The target is a bacterial GrpB domain, a predicted nucleotidyltransferase of the UPF0157 family.

Target sequence: MSEAPHSSLETGLIGGIEKREIKIVPWRSEWRDMFHHHAERVQAALGPTLEGIEHIGSTSVAGLAAKPIIDILAIVQDPSREDRYLTALQAAGYELRVREPAFDEHRMFRTPERDVHIHVFPLDSAECRRYLLFRDYLRNCPETRDRYANLKRELSLKDWEDMNAYAEAKTAFIEQVIRQARQKDAPPS

Starting nanobody, numbered sequentially along the chain: QVQLVETGGGLVQAGGSLRLSCAASGNTDSIFFMGWYRQAPGKQRELVAAISKGGTTAYADSVQGRFTISRDNAKNAVYLQMNSLTPEDTAVYFCNAGDGFHRRLADRYPYWGQGTQVTVSS

Every structure and binding outcome here is a computed prediction, not a measurement.

## Round 1

Q: What does Phe101Gly do in the binder's CDR3 loop?

A: Predicted binding is reduced. Phe101 rests against the target's Leu50, Gly52 and Ile53, while glycine keeps only the backbone hydrogen bond to Ile53. The binder's Tyr109 also loses the target's Glu54. The ring probably helps seat the loop on this nonpolar patch.

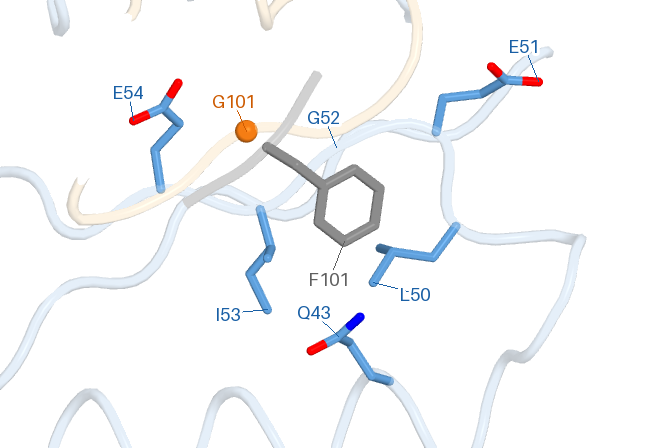
Phe101Gly near target Leu50, Gly52 and Ile53, with the old side chain gray, the new orange and target residues blue. Dashes in these pictures mark polar contacts in a single prediction; the text goes by what most predictions agree on, which may be fewer bonds.

## Round 2

Q: How does Phe101Gln fare at the same position?

A: Predicted affinity decreases sharply. No reliable bound arrangement emerges, so there are no new contacts to compare. A polar amide may be a poor partner for the target's Leu50 and Ile53.

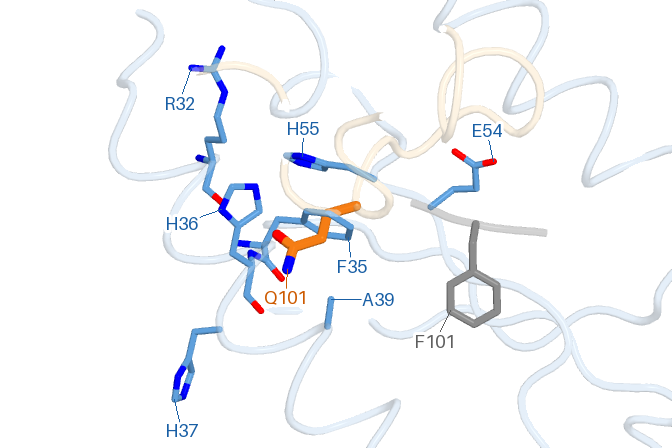
Phe101Gln overlaid on the incumbent's pose, near target Phe35, His36 and Glu54.

## Round 3

Q: What follows from Gly100Met, one residue earlier?

A: Predicted binding is greatly reduced. Gly100 only grazes the target's Ile53, and the methionine variant cannot be placed with confidence. The loop may need glycine's small size or its backbone freedom.

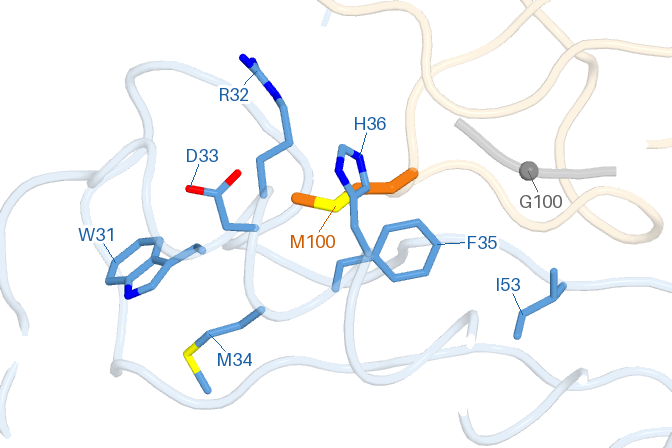
Gly100Met overlaid on the incumbent's pose, near target Phe35, His36 and Ile53.

## Round 4

Q: Back at position 101, what about Phe101Ser?

A: There is a large decrease in predicted affinity, again without a dependable pose. Polar side chains of two sizes fare worse than glycine, suggesting that polarity here costs more than simply losing the ring.

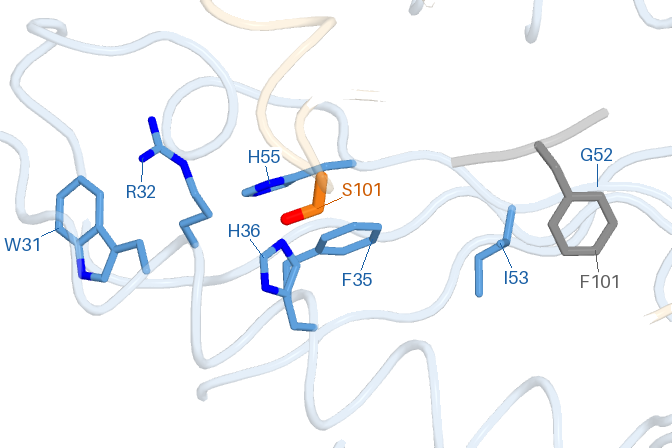
Phe101Ser overlaid on the incumbent's pose, near target Phe35, Gly52 and Ile53.

## Round 5

Q: Further along CDR3, what is the effect of Arg104Val?

A: Predicted binding is essentially unchanged, and the incumbent stays. Both side chains lean on the target's Leu123, a contact that seems to need no charge.

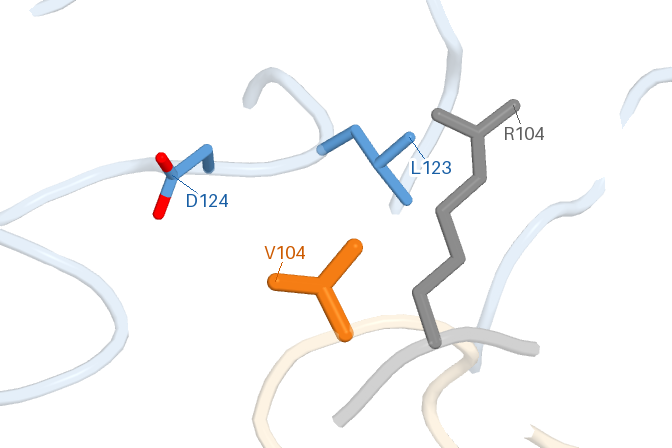
Arg104Val beside target Leu123 and Asp124.

## Round 6

Q: What happens with His102Trp in CDR3?

A: Predicted affinity increases, making this the incumbent. Histidine packs only against the target's Ile75. Tryptophan also covers Gly52 and Glu54, and hydrogen-bonds to Glu54. Its broad ring and NH donor plausibly suit this partly nonpolar, partly acidic surface. The gain comes even though the binder's Phe101 loses packing and Tyr109 gives up its own bond to that glutamate.

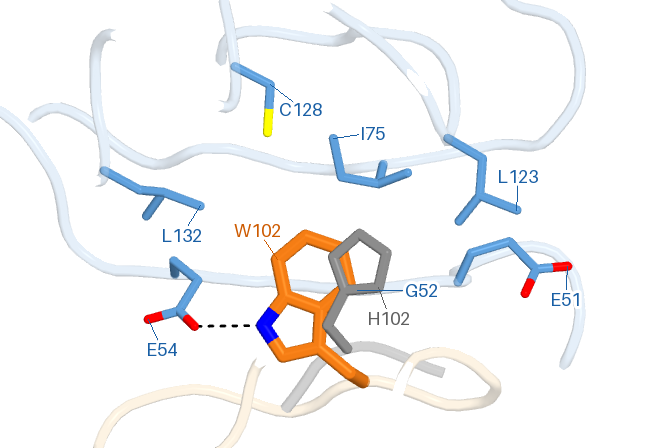
His102Trp among target Gly52, Glu54 and Ile75.

## Round 7

Q: How does the pair Phe101Ala+Arg103Pro perform?

A: Predicted binding is reduced. Ala101 retains the backbone bond to the target's Ile53. Arg103 packs against the target's Pro48 and Glu51 and bonds to the Glu51 backbone, whereas proline, which has no backbone NH, only brushes Glu51. That loss may matter, but either change could be responsible.

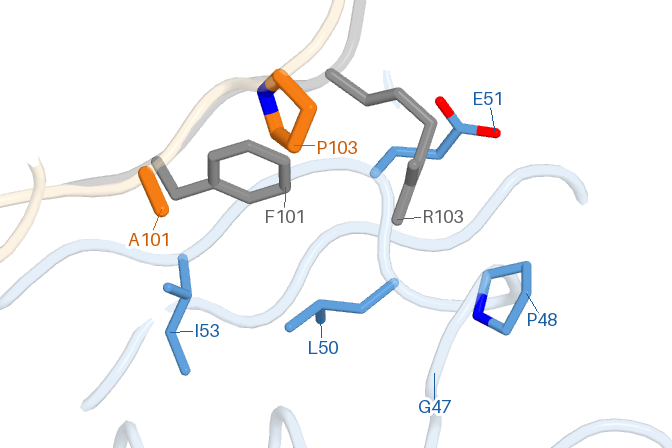
Phe101Ala+Arg103Pro near target Pro48, Glu51 and Ile53.

## Round 8

Q: And Arg103Gly by itself?

A: Predicted affinity decreases. Glycine preserves the backbone bond to the target's Glu51 but loses the packing on Pro48 and Glu51. Arginine's side chain therefore appears to contribute, perhaps through both reach and positive charge.

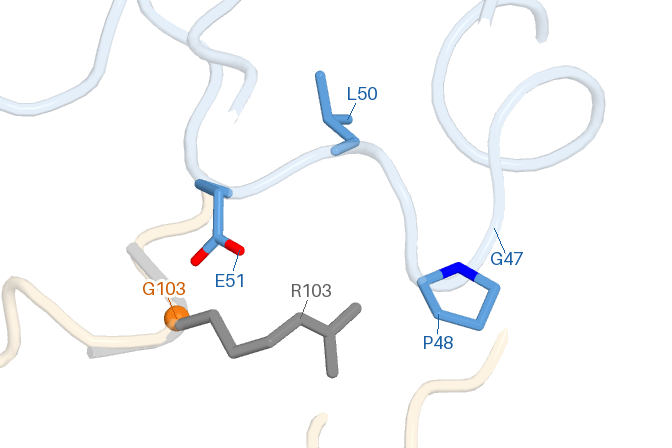
Arg103Gly beside target Pro48 and Glu51.

## Round 9

Q: Moving to CDR2, what does Thr56Val do?

A: Predicted binding is improved, and the change is carried forward. Threonine hydrogen-bonds to the target's Glu40 and touches Gln43. Valine, similar in shape but lacking the hydroxyl, packs against both, and the binder's Ser52 adds packing on that glutamate. Covering the carbon portions of these helix side chains seems worth more than the lost bond.

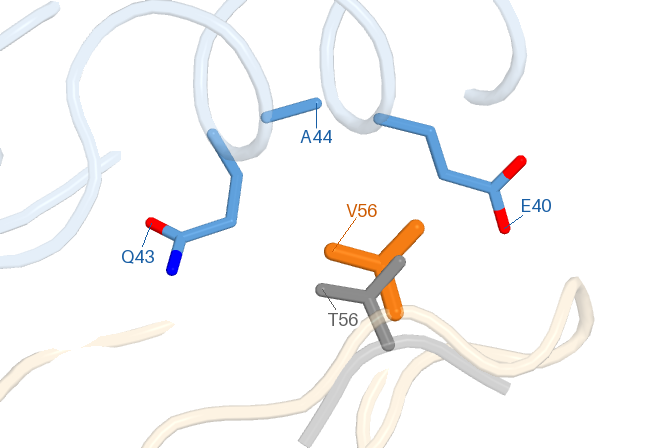
Thr56Val against target Glu40, Gln43 and Ala44.

## Round 10

Q: What comes of Thr57Ile next door?

A: Predicted affinity holds about level, so the incumbent remains. Threonine's backbone hydrogen bond to the target's Gln43 gives way to a glancing contact. This position seems to contribute little.

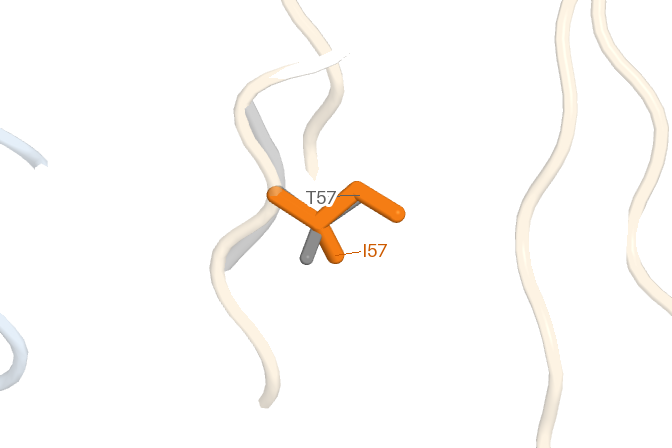
Thr57Ile, with no target residue near enough to be drawn.

## Round 11

Q: What is the result of Phe32Leu+Ala106Pro, in CDR1 and CDR3?

A: Predicted affinity increases, and both changes enter the incumbent. Phe32 lies against the target's His36 and Glu40, and leucine additionally reaches Phe35. Neither residue at binder position 106 makes lasting contact. Elsewhere, the binder's Lys53 gains a backbone bond to target Glu40, and Val56 reaches target Ala44. Leucine may fit the helix better, or proline may stiffen CDR3, but this round cannot separate them.

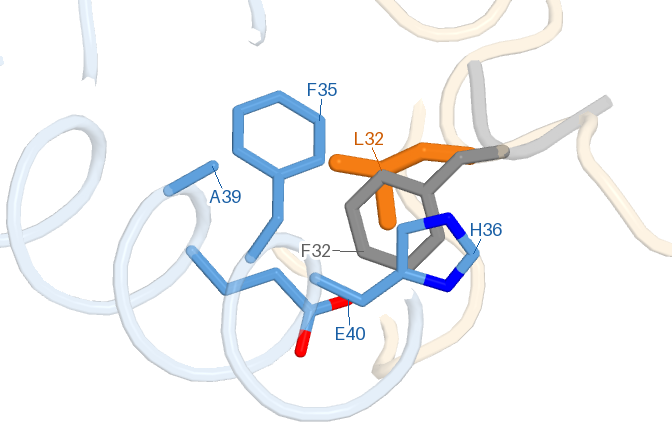
Phe32Leu beside target Phe35, His36 and Glu40.

## Round 12

Q: How does Ser52Arg in CDR2 turn out?

A: Predicted binding is strongly reduced. Serine hydrogen-bonds to the target's Glu40, while arginine still touches that residue but bonds to Gln43 instead. The binder's Lys53 and Gly54 lose their backbone bonds to the glutamate, and Leu32 loses its packing there. Despite the complementary charge, arginine is probably too bulky for this network.

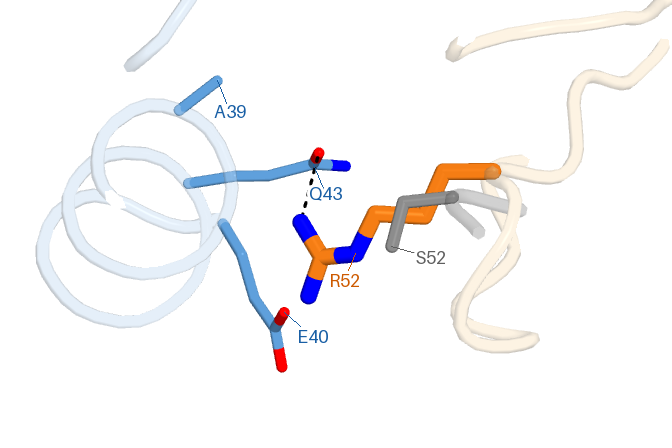
Ser52Arg near target Ala39, Glu40 and Gln43.

## Round 13

Q: In CDR1, what does Asp29Glu bring?

A: Predicted binding is about the same, and the change is not kept. Both acids merely skim the target's Arg32 and His36, so the extra length gains no firm contact.

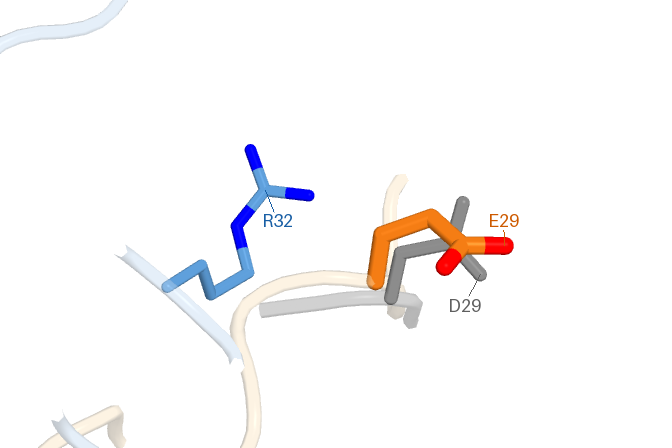
Asp29Glu near target Arg32.

## Round 14

Q: Returning to CDR3, what about Arg103Trp?

A: Predicted affinity decreases. Tryptophan keeps arginine's packing and backbone bond with the target's Glu51, and even adds a hydrogen bond to the Leu50 backbone. The contacts do not explain the decline. Losing positive charge near a glutamate is one possibility, shared with the glycine and proline variants.

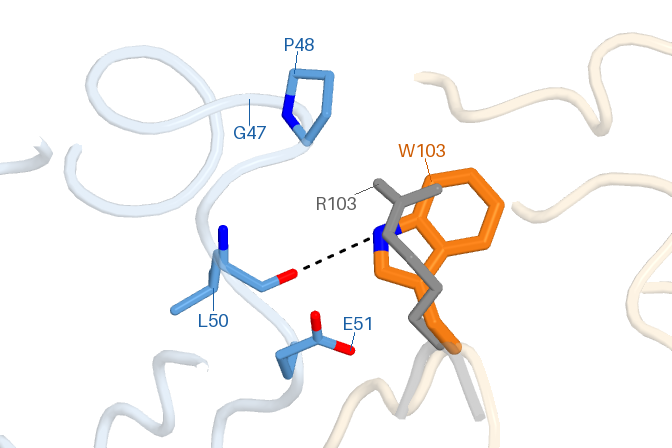
Arg103Trp beside target Leu50 and Glu51.

## Round 15

Q: What is the effect of Lys53His in CDR2?

A: Predicted affinity barely moves, leaving the incumbent in place. Either residue bonds to the target's Glu40 through its backbone, which probably explains the tolerance.

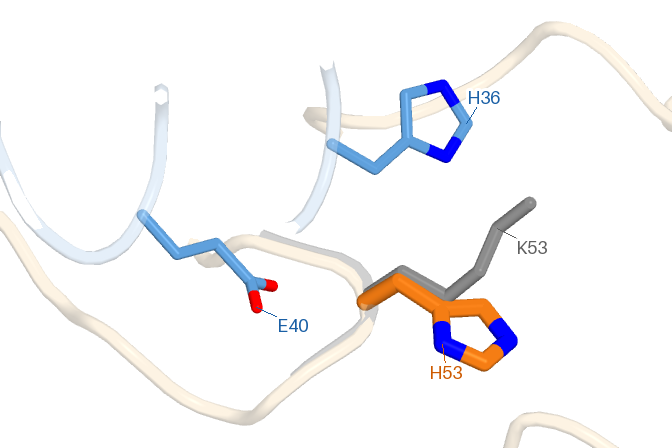
Lys53His near target His36 and Glu40.

## Round 16

Q: What happens with Phe33Ala in CDR1?

A: Predicted binding is roughly unchanged, and the incumbent stands. Phenylalanine packs against the target's Gln43 and Ile53, while alanine has no steady contact. The ring may add little, or new packing of the binder's Arg108 on the target's Leu132 may compensate.

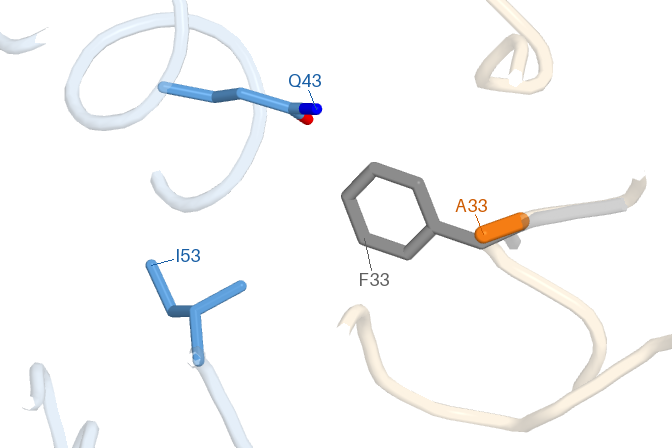
Phe33Ala facing target Gln43 and Ile53.

## Round 17

Q: How does Leu32Asn+Trp102Tyr compare with the incumbent?

A: Predicted binding is practically unchanged, and neither change is adopted. Asn32 loses leucine's packing on the target's Phe35 and Glu40, but still touches His36 and bonds to its backbone. Tyr102 loses the target's Ile75, yet preserves the packing on Gly52 and Glu54 and the hydrogen bond to Glu54. Another aromatic donor seems acceptable, though the two changes could offset each other.

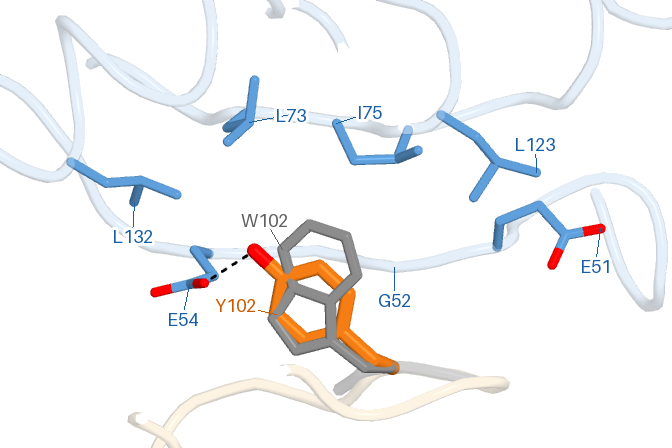
Trp102Tyr among target Gly52, Glu54 and Ile75.

## Round 18

Q: What does Val56Ser+Trp102Arg do?

A: Predicted affinity decreases, so the incumbent is retained. Ser56 keeps the target's Gln43 but loses Glu40 and Ala44. Arg102 touches only the target's Ile75, giving up Gly52 and Glu54, and the binder's Arg104 loses a salt bridge to target Glu51. Both changed sites shed packing, so neither can be singled out.

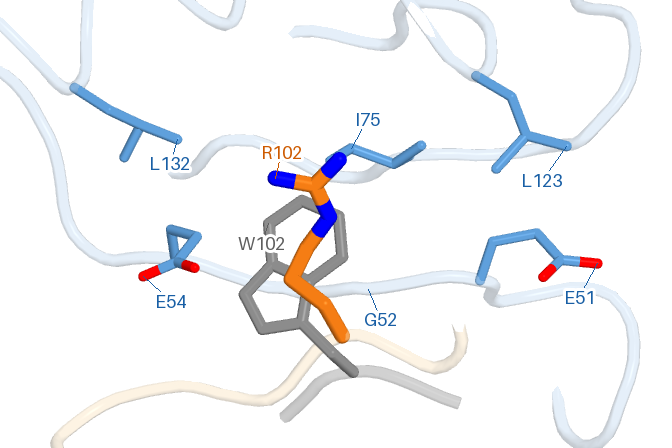
Trp102Arg near target Gly52, Glu54 and Ile75.

## What the target wants

The best design carries Phe32Leu+Thr56Val+His102Trp+Ala106Pro. Its modelled interface is confident, and its predicted binding is greatly improved over the start.

Final sequence: QVQLVETGGGLVQAGGSLRLSCAASGNTDSILFMGWYRQAPGKQRELVAAISKGGVTAYADSVQGRFTISRDNAKNAVYLQMNSLTPEDTAVYFCNAGDGFWRRLPDRYPYWGQGTQVTVSS

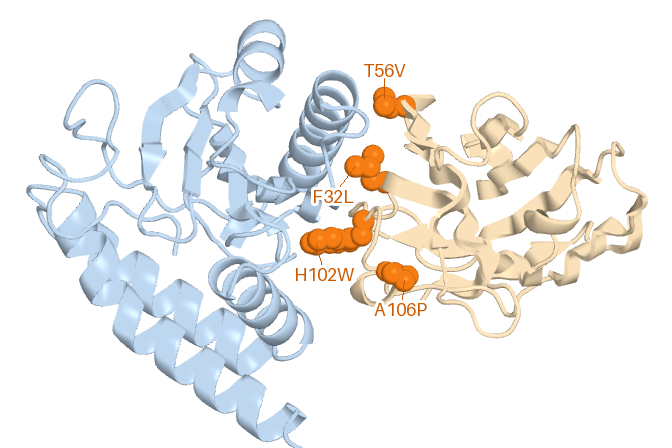
The final complex, with the target pale blue, the binder pale orange and side chains differing from the start as orange spheres.

Along the target's stretch from Glu51 to Glu54, the predictions favor a CDR3 that combines backbone hydrogen bonds with particular side chains: glycine at 100, phenylalanine at 101, an aromatic hydrogen-bond donor such as tryptophan at 102, and arginine at 103. Phe101 is the best option tried, although its only steady contact in the final model is through the backbone. Nearby, the binder's Asp99 and Arg104 form salt bridges with the target's Arg139 and Glu51, respectively.

On the target's helix around Glu40, the predictions favor a small serine at binder position 52, intact backbone bonds from 53 and 54, and nonpolar valine at 56. Leucine at 32 and proline at 106 are supported only as a pair. Binder positions 29, 33, 53, 57 and 104 each tolerate the one replacement tried.

The predictions argue most strongly against bulk at binder positions 52 and 100 and polar side chains at 101, and also against replacing Arg103.